A helical minibinder against a DUF2808 protein from Oscillatoriales

The surface covered by this binder, on a DUF2808 domain-containing protein from Oscillatoriales, consists of a stretch of beta strands and the loops beside them. The strands mix acidic side chains with exposed aromatic rings, while a proline-rich loop offers a largely nonpolar ridge.

The target sequence: MLSPDSAMRRVFLGIAVTGLLITAMPTPPSWAFRCSGLTVFGGVRRDRELKYCVQNGRENSWDRYWLKIPKEKVNLAISELRINYPENYRGEFNEDRIEVTVNGNKIDLDDAFWDRDNRFIQIYPTEAIPANTDIEIVLNNVRNPNFGGMFNFNALVVTRGGPPIPEYIGTWVLAIN

The starting binder, 63 residues long: QQQEEDEAEQARDDARILQEAEDYMSQQKGMSDKAAEHFMALVQEYMAIRRQRRRRQRARRRQ

Structure prediction before any mutation:
């Protein structure tokens, strides 16, 4: 009960190896944005997951993040924005290059600072952000971690009329490859 | 002078946040003693973050 398949498999494997040269899948261009709705298969509930885009999404590279907060999450005027990130995210931020837009319009900031030791970014708009507006936090000149993964960036806000401390409103599940 | 103004600003900020925290807790129905203690611990942590920010702002002004 000897299988004749041994010799034929070795011949087919030789031919199949040659054929593999035609199956190279193109990588996306480096200028293509990567957004959460296109590249992330989430385990976070829809009502807690926030949308985002990244310019590169590649480990060990320079990047730019667009972190979005939809108007449905902005129930009171916002005096401060905060981003907490996990311990396994080893990337670096440039606090001098942080911007915020409200309904597409860049706003003035009194301050933005990155506390590396406690793993948060805190942002202080000059004027409170009105309720029911779309907010986008732009982190320019980010250095992505050397090793990629899925990183939960938590969004928190301080509001006018709510508790006087940051409140969690949702999570950006960043995919860095 | 500048240091005294910065310290007064910090004290006013701390007092404002504490007053707002007390006002917020007084509006909450059914807040347990444990929940109130946890909330006040978060308030203290937040006040420390704001003090750190003011120190950084002072350092930036001297550049």
């Amino acid at each position: 009960m000897l299988s004749p398949d041994s010799a034929m498999r070795r011949v087919f494997l030789g031919i199949a190896v040659t054929g593999l040269l035609i199956t190279a899948m193109p990588t996306p261009p480096s200028w293509a944005f990567r957004c959460s709705g296109l590249t992330v298969f989430g385990g976070v509930r829809r009502d807690r997951e926030l949308k985002y885009c990244v310019q590169n999404g590649r480990e060990n590279s320079w990047d730019r993040y667009w972190l979005k907060i939809p108007k449905e999450k902005v129930n009171l005027a916002i005096s401060e924005l905060r981003i907490n990130y996990p311990e396994n995210y080893r990337g670096e931020f440039n606090e001098d290059r942080i911007e915020v837009t409200v309904n597409g319009n860049k706003i003035d900031l009194d301050d933005a600072f990155w506390d590396r030791d406690n793993r948060f970014i805190q942002i202080y708009p000059t004027e409170a952000i009105p309720a029911n507006t779309d907010i986008e936090i732009v982190l320019n000149n980010v250095r992505n971690p050397n090793f990629g993964g899925m990183f939960n960036f938590n969004a928190l806000v301080v509001t006018r009329g709510g508790p006087p401390i940051p409140e969690y409103i949702g999570t950006w599940v960043l995919a860095i490859n | 002078q500048q240091q005294e103004e910065d310290e007064a600003e910090q004290a006013r900020d701390d007092a404002r946040i504490l007053q707002e925290a007390e006002d917020y807790m007084s509006q909450q129905k059914g807040m347990s003693d444990k929940a109130a203690e946890h909330f006040m611990a978060l308030v203290q942590e937040y006040m420390a973050i704001r003090r750190q920010r003011r120190r950084r702002q002072r350092a930036r002004r001297r550049q």

All structures and binding outcomes here were estimated by computation, and none has been measured.

In the starting model, the binder met the target's loop around Pro164 and Ile165 with Glu20 and Tyr24 from its first helix, and Phe39, Leu42, Val43 and Tyr46 from its second. The second helix continued across the strands, bringing Tyr46 and Arg50 to the target's Glu80, and Arg53, Arg56 and Arg60 to further acidic residues. Each design was made from the best one so far, which I call the working design, and compared with it.

The first design combined I17R in the first helix with Y46F in the second, and was predicted to be strongly affinity-reducing. Ile17 had only grazed the target's Pro164, whereas Tyr46 had hydrogen-bonded to Glu80 and nestled against Val158 and the proline-rich loop. The mutant could not be placed reliably on the target, so there were no new contacts to read, and this pair alone could not show which mutation did the damage.

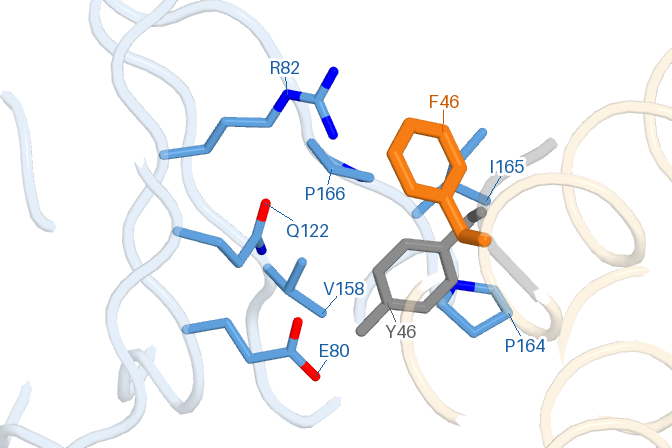
Y46F is shown with the old side chain in gray, the new one in orange, and target residues including Glu80, Val158 and Ile165 in blue. Here and below, any dashes link polar atoms that lie close in one sampled model; only those that persist from model to model count as bonds in the text.

With L42F and R53K, both in the second helix, modelled binding strength seemed far lower than for the working design. Leu42 had rested on the target's Ile165, and Arg53 had formed a salt bridge with Asp111 while lying against Phe113 and Tyr124. Again no trustworthy pose emerged. A phenyl ring may crowd the loop, and lysine lacks the flat guanidinium group that suits aromatic neighbours, but either explanation is only an inference.

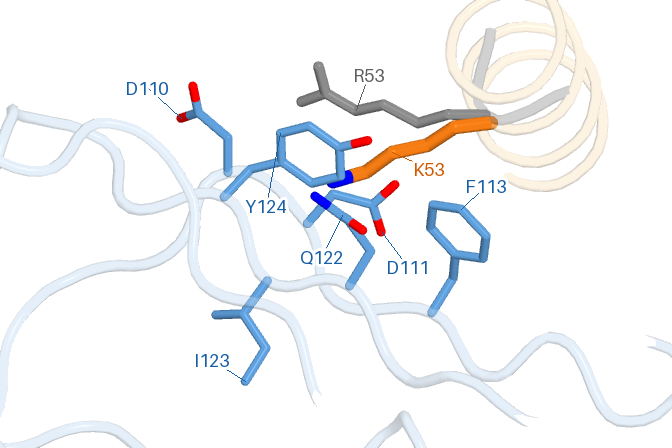
R53K is shown with the variant laid onto the earlier design's pose, near the target's Asp111, Phe113 and Tyr124.

Next came R60K, near the end of the second helix, and predicted binding was diminished. The arginine had made a salt bridge with the target's Asp96, but the lysine found no lasting partner, and the binder's Tyr46 also lost its packing against Glu80. Since the charge was unchanged, arginine's reach or hydrogen-bonding geometry probably mattered in this setting.

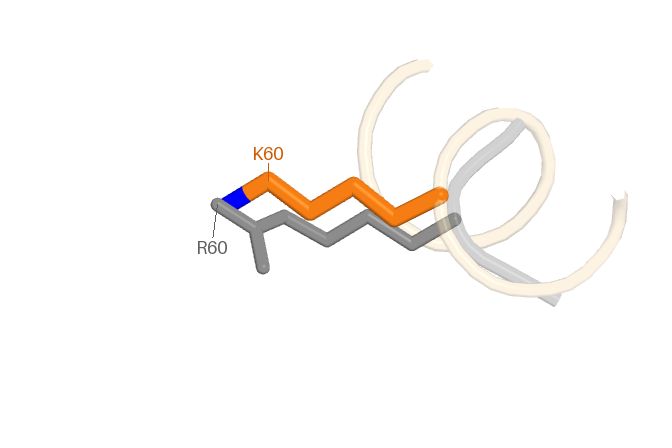
R60K is shown with the old binder laid onto the new pose and no target residue close enough to draw.

Judged against the working design, the R56K variant had a looser computed hold on the target. Arg56, a turn back along the same helix, had paired with the target's Glu95 and leaned on Phe113. Lysine kept neither contact, and the binder settled into a different pose. Positive charge alone was apparently not enough to keep this stretch of helix in place.

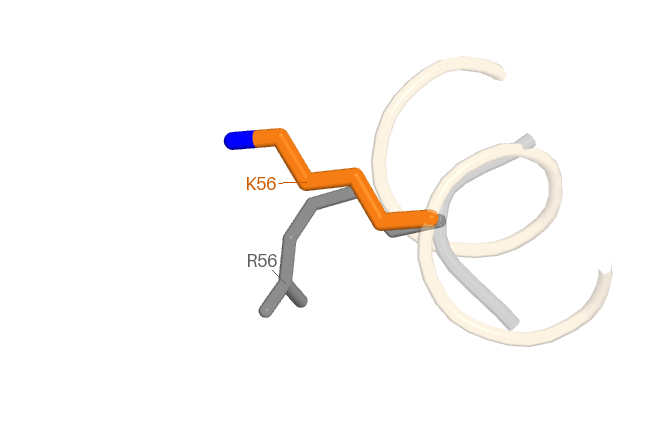
R56K is shown with the old binder superposed on the new pose, where no target residue lies near enough to appear.

When Y46F was made alone, the binder was expected to bind far worse. The phenylalanine ring still sat among the target's Val158, Pro164, Ile165 and Pro166, but both the hydrogen bond and the packing with Glu80 were gone. Only a hydroxyl had been removed, which suggests that the link to this carboxylate was a major anchor. Its loss could also have been enough to account for the first design's result.

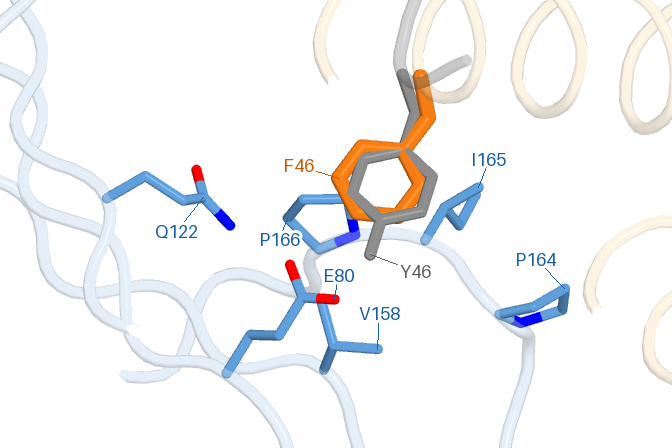
Y46F is shown among the target's Glu80, Val158, Pro164, Ile165 and Pro166.

With the neighbouring mutations Q52H and R53Y, predicted binding improved over the working design. Gln52 had hydrogen-bonded to the target's Asp115, and His52 instead lay against Phe113. Tyr53 gave up the arginine's salt bridge to Asp111 and its contact with Phe113, but hydrogen-bonded to Asp110 and fitted against Asp110, Asp111 and Tyr124.

Elsewhere, the binder's Tyr24, Ile49 and Arg56 picked up contacts with the target's Pro164, Gln122 and Asp111 respectively, while Phe39 left Pro163. Rings bearing polar groups plausibly suit a patch that is both aromatic and acidic, although this design could not divide the credit between them. Both mutations were carried forward in the new working design.

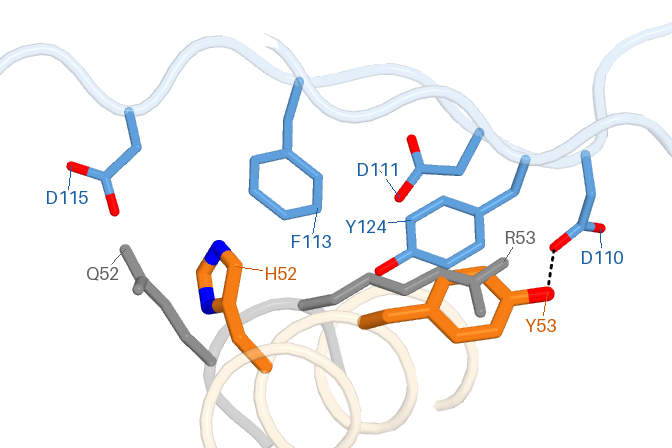
Q52H and R53Y are shown beside the target's Asp110, Asp111, Phe113, Asp115 and Tyr124.

Pairing R50V with the reversion Y53R was computed to reduce affinity sharply. Valine, short and uncharged, could not replace the salt bridge from Arg50 to the target's Glu80 and made no persistent contact. The restored Arg53 recovered its bridge to Asp111 at the expense of the hydrogen bond to Asp110, and the binder's Tyr46 slipped away from Val158 and Pro164. The result fitted the idea that Glu80 needs its partners, though the reversion may have contributed.

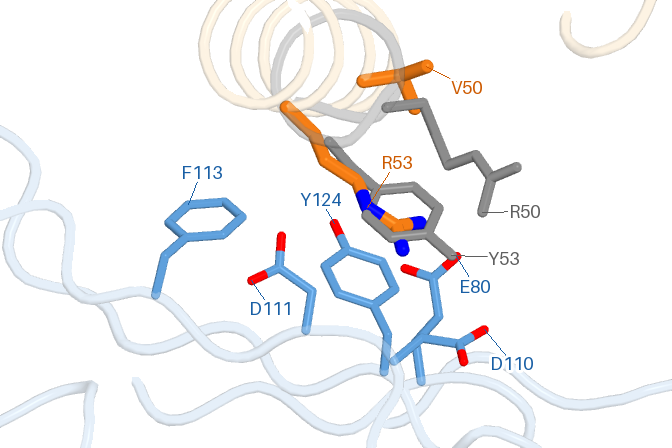
R50V and Y53R are shown with the target's Glu80, Asp110, Asp111, Phe113 and Tyr124.

For the reversion H52Q, predicted binding strength appeared lower than for the working design. Glutamine still touched the target's Phe113, but the binder's Tyr46 lost its packing on Pro164, as did Tyr53 on Asp110. Histidine therefore seemed to help in this background, perhaps through the way it seated the helix.

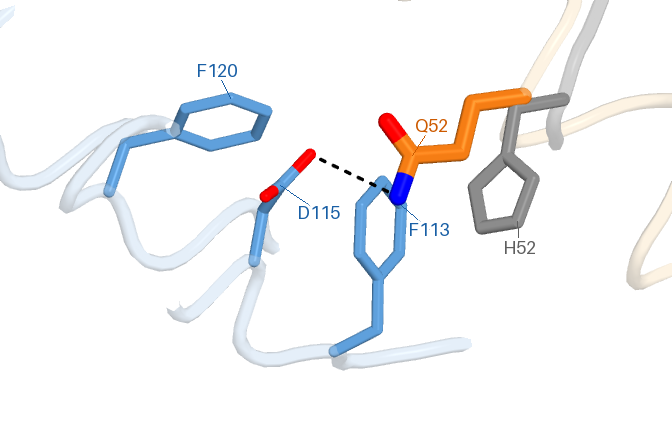
H52Q is shown next to the target's Phe113, Asp115 and Phe120.

The mutation A21Y, in the first helix, left modelled binding diminished. Alanine had only brushed the target's Pro164, and the much larger tyrosine did no more, although the binder's Phe39 regained contact with Pro163. The extra bulk bought no useful packing at this position, but the contacts did not explain why it made things worse.

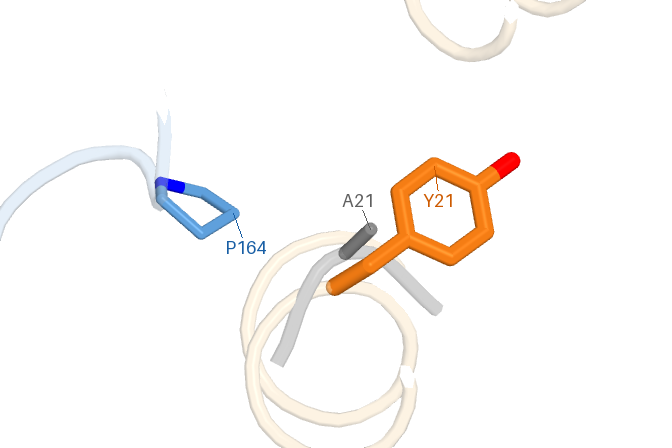
A21Y is shown near the target's Pro164.

Compared with the working design, a variant carrying Y53F and R60K had a predicted grip that was neither firmer nor looser. Phe53 lost the hydrogen bond to the target's Asp110 but kept the ring's packing against Asp110, Asp111 and Tyr124. In the working design, Arg60 now formed salt bridges with Asp110 and Asp111 and a hydrogen bond to the Asp110 backbone. Lysine retained the backbone bond and the bridge to Asp111.

The binder also lost the hydrogen bond from Gln57 to Asp110 and the contact from Tyr24 to Pro164, with no evident net cost. At position 53 the ring seemed to matter more than the hydroxyl, and lysine at 60 may have been tolerated this time because it had partners within reach. With nothing gained, the working design stayed as it was.

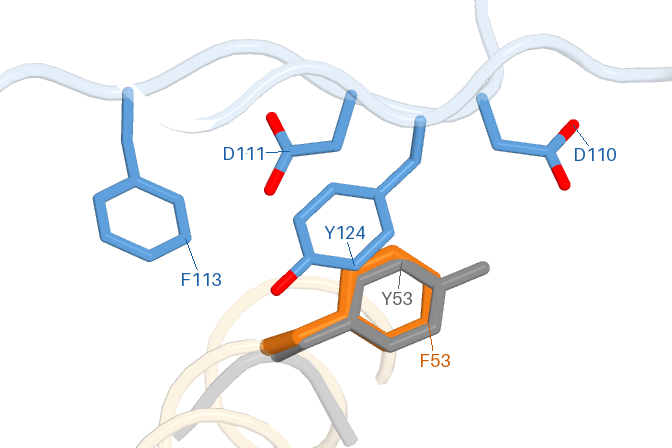
Y53F is shown against the target's Asp110, Asp111, Phe113 and Tyr124.

Once L42Y was introduced, the binder was expected to bind the target worse. Tyrosine lay on the target's Ile165 just as leucine had, so the contacts offered no clear cause. A compact aliphatic side chain may simply fit this spot better than a ring, which would also agree with the earlier design containing L42F.

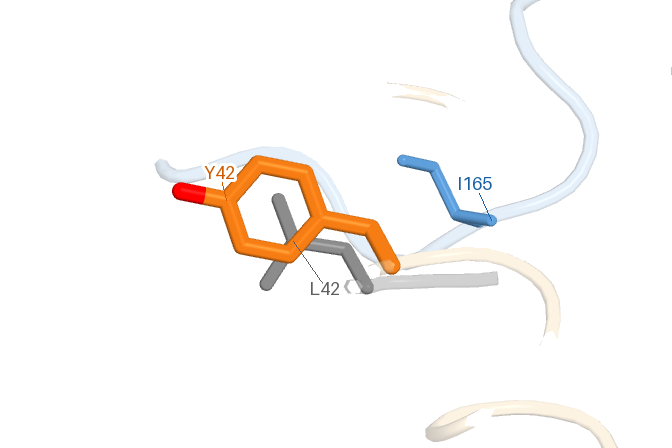
L42Y is shown beside the target's Ile165.

With A21V, computed binding improved on that of the working design. Where alanine had scarcely reached the target's Pro164, valine packed properly against it. The gain came even though the binder's Glu20 and Tyr46 lost their packing on that proline and Val43 lost its contact with Ile165. A small branched side chain seems able to fill a space that alanine leaves open and tyrosine fits poorly. Val21 joined His52 and Tyr53 in the working design.

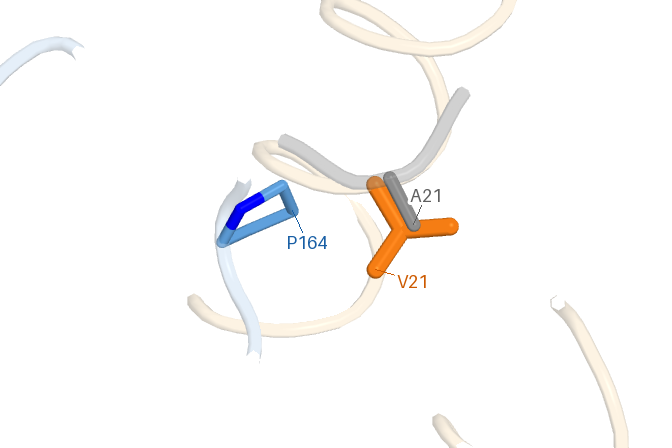
A21V is shown next to the target's Pro164.

Together, I49V and H52Q were predicted to be roughly affinity-neutral. In the middle of the second helix, valine kept isoleucine's contacts with the target's Phe120 and Gln122, and glutamine stayed against Phe113. Salt bridges appeared from the binder's Glu45 to Arg82 and from its Arg56 to Glu95, and Val43 returned to Ile165. These may have offset the cost seen earlier for H52Q, or histidine may have mattered less in this background. Neither mutation was kept.

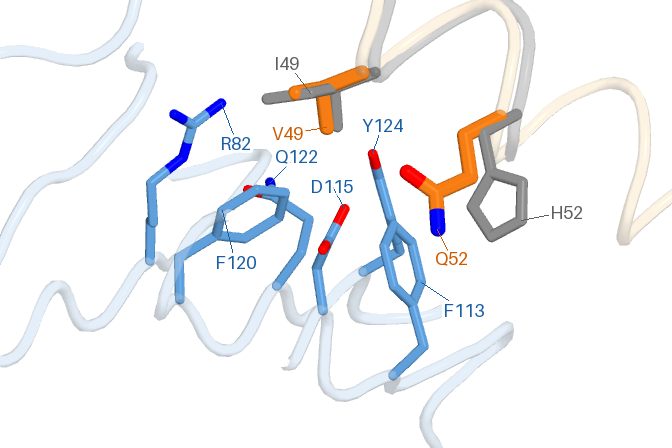
I49V and H52Q are shown with target residues including Arg82, Phe113, Phe120 and Gln122.

For R12E with L42Q, binding strength looked lower in the model than for the working design. Position 12, in the first helix, had no stable contact with the target in either form. Gln42 still touched the target's Ile165, but put a polar amide against a hydrocarbon surface, and regained contacts from the binder's Val43 and Arg56 did not rescue the design. That mismatch is a reasonable suspect, although an indirect effect of the charge reversal could not be excluded.

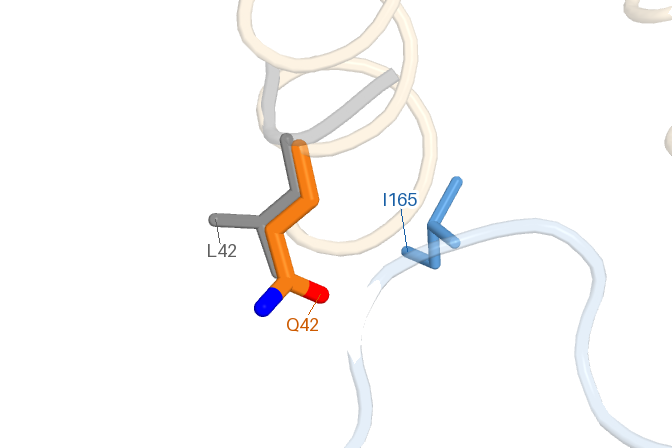
L42Q is shown alongside the target's Ile165.

In the double mutant V21A and Y53F, predicted binding was diminished. Alanine fell back to a glancing contact with the target's Pro164, and the loop contacts of the binder's Glu20, Val43 and Tyr46 returned. Phe53 kept its packing, but the target's Asp110 lost its hydrogen bonds from positions 53 and 57 and its salt bridge with Arg60. Because A21V had helped alone and Y53F had been tolerated in another pairing, losing the valine was the likelier cause.

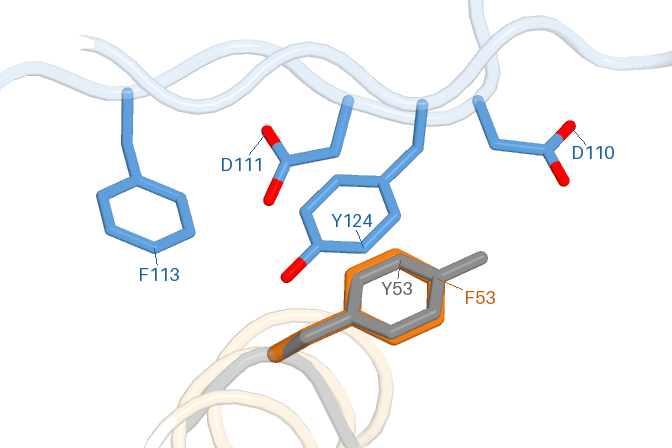
Y53F is shown with the target's Asp110, Asp111, Phe113 and Tyr124 around it.

Set against the working design, I49V alone gave a modelled hold of about the same firmness. The shorter side chain still reached the target's Phe120 and Gln122, and the salt bridge from the binder's Glu45 to Arg82 appeared again. Isoleucine's extra methyl group thus seemed dispensable, or else was compensated by that bridge. The working design retained Ile49.

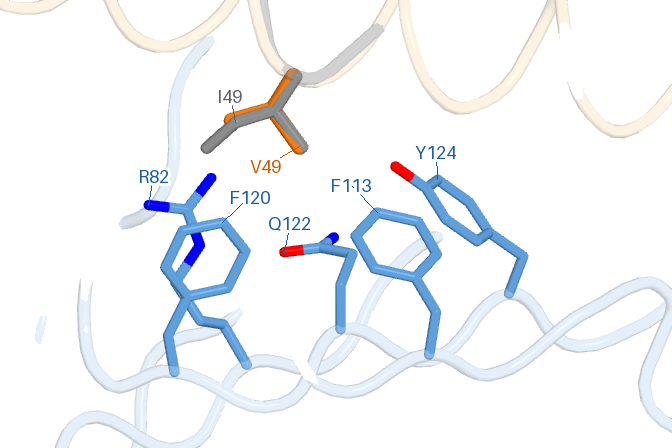
I49V is shown near the target's Arg82, Phe113, Phe120, Gln122 and Tyr124.

When R56L and R60H were made together, the binder was expected to bind far worse. Arg56 had lain against the target's Phe113 and formed a salt bridge with Asp111, while Arg60 had engaged both Asp110 and Asp111. The mutant had no dependable placement on the target. Leucine is uncharged and histidine is short and mostly neutral, so the pair probably left this acidic patch without adequate countercharge, though their separate effects were not resolved.

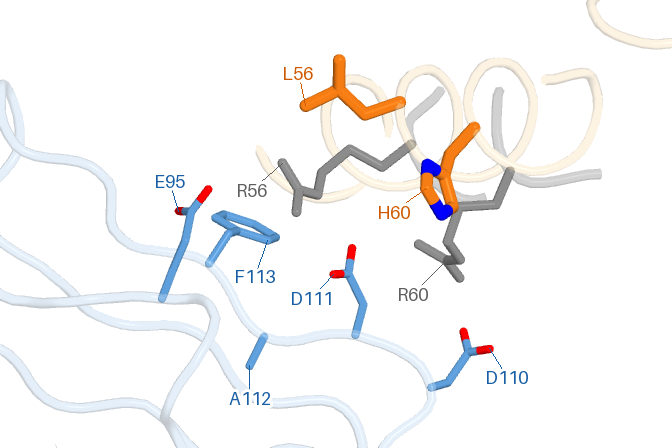
R56L and R60H are shown with the variant laid onto the earlier design's pose, near the target's Glu95, Asp110, Asp111 and Phe113.

With E20R and H52S, predicted binding deteriorated greatly relative to the working design. In the first helix, Arg20 packed against the target's Pro164, which the glutamate had only skimmed, and the binder's Val43 regained Ile165. Serine, however, lost the contact with Phe113 that both histidine and glutamine had been able to make in designs carrying Tyr53. Uncovering that ring is a plausible cause, but the charge reversal at position 20 was never examined alone.

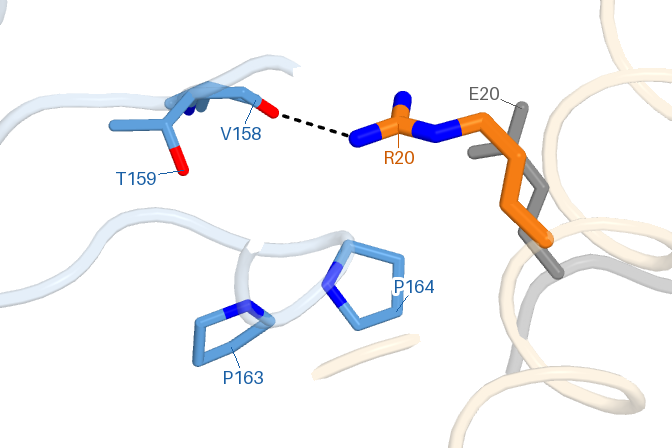
E20R is shown beside the target's Val158, Thr159, Pro163 and Pro164.

The best design overall carried A21V, Q52H and R53Y. It was predicted to bind far better than the starting binder, and its interface was modelled with confidence.

Its sequence: QQQEEDEAEQARDDARILQEVEDYMSQQKGMSDKAAEHFMALVQEYMAIRRHYRRRQRARRRQ

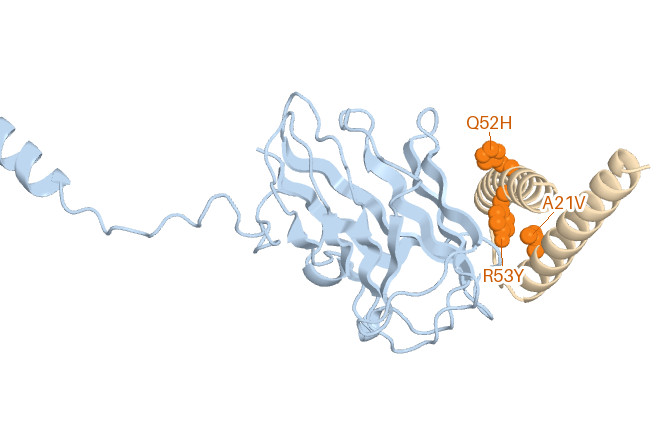
The whole final complex is shown with the target in pale blue, the binder in pale orange, and the side chains from A21V, Q52H and R53Y as orange spheres.

Taken together, the predictions favored a binder that meets each part of this surface with different chemistry. At the target's Pro164 and Ile165, they favored modest aliphatic side chains, valine at binder position 21 and leucine at 42, alongside Tyr24 and Phe39, which were never varied. In the centre they favored Tyr46, with its ring on the loop and its hydroxyl on the target's Glu80, probably supported by the salt bridge from Arg50. Either isoleucine or valine served at 49, over the target's Phe120 and Gln122.

Farther along the helix, the predictions favored a side chain at 52 large enough to cover the target's Phe113, with histidine the safest, and an aromatic ring at 53 against Asp110, Asp111 and Tyr124. Long, positively charged side chains at 56 and 60 suited those aspartates, and arginine was more dependable than lysine. The changes to avoid, on this computed evidence, were removing the Tyr46 hydroxyl and putting tyrosine at 21 or 42. The paired mutations also argued, less directly, against a polar residue at 42, a very small one at 52, and loss of the positive charges that face the target's acidic residues.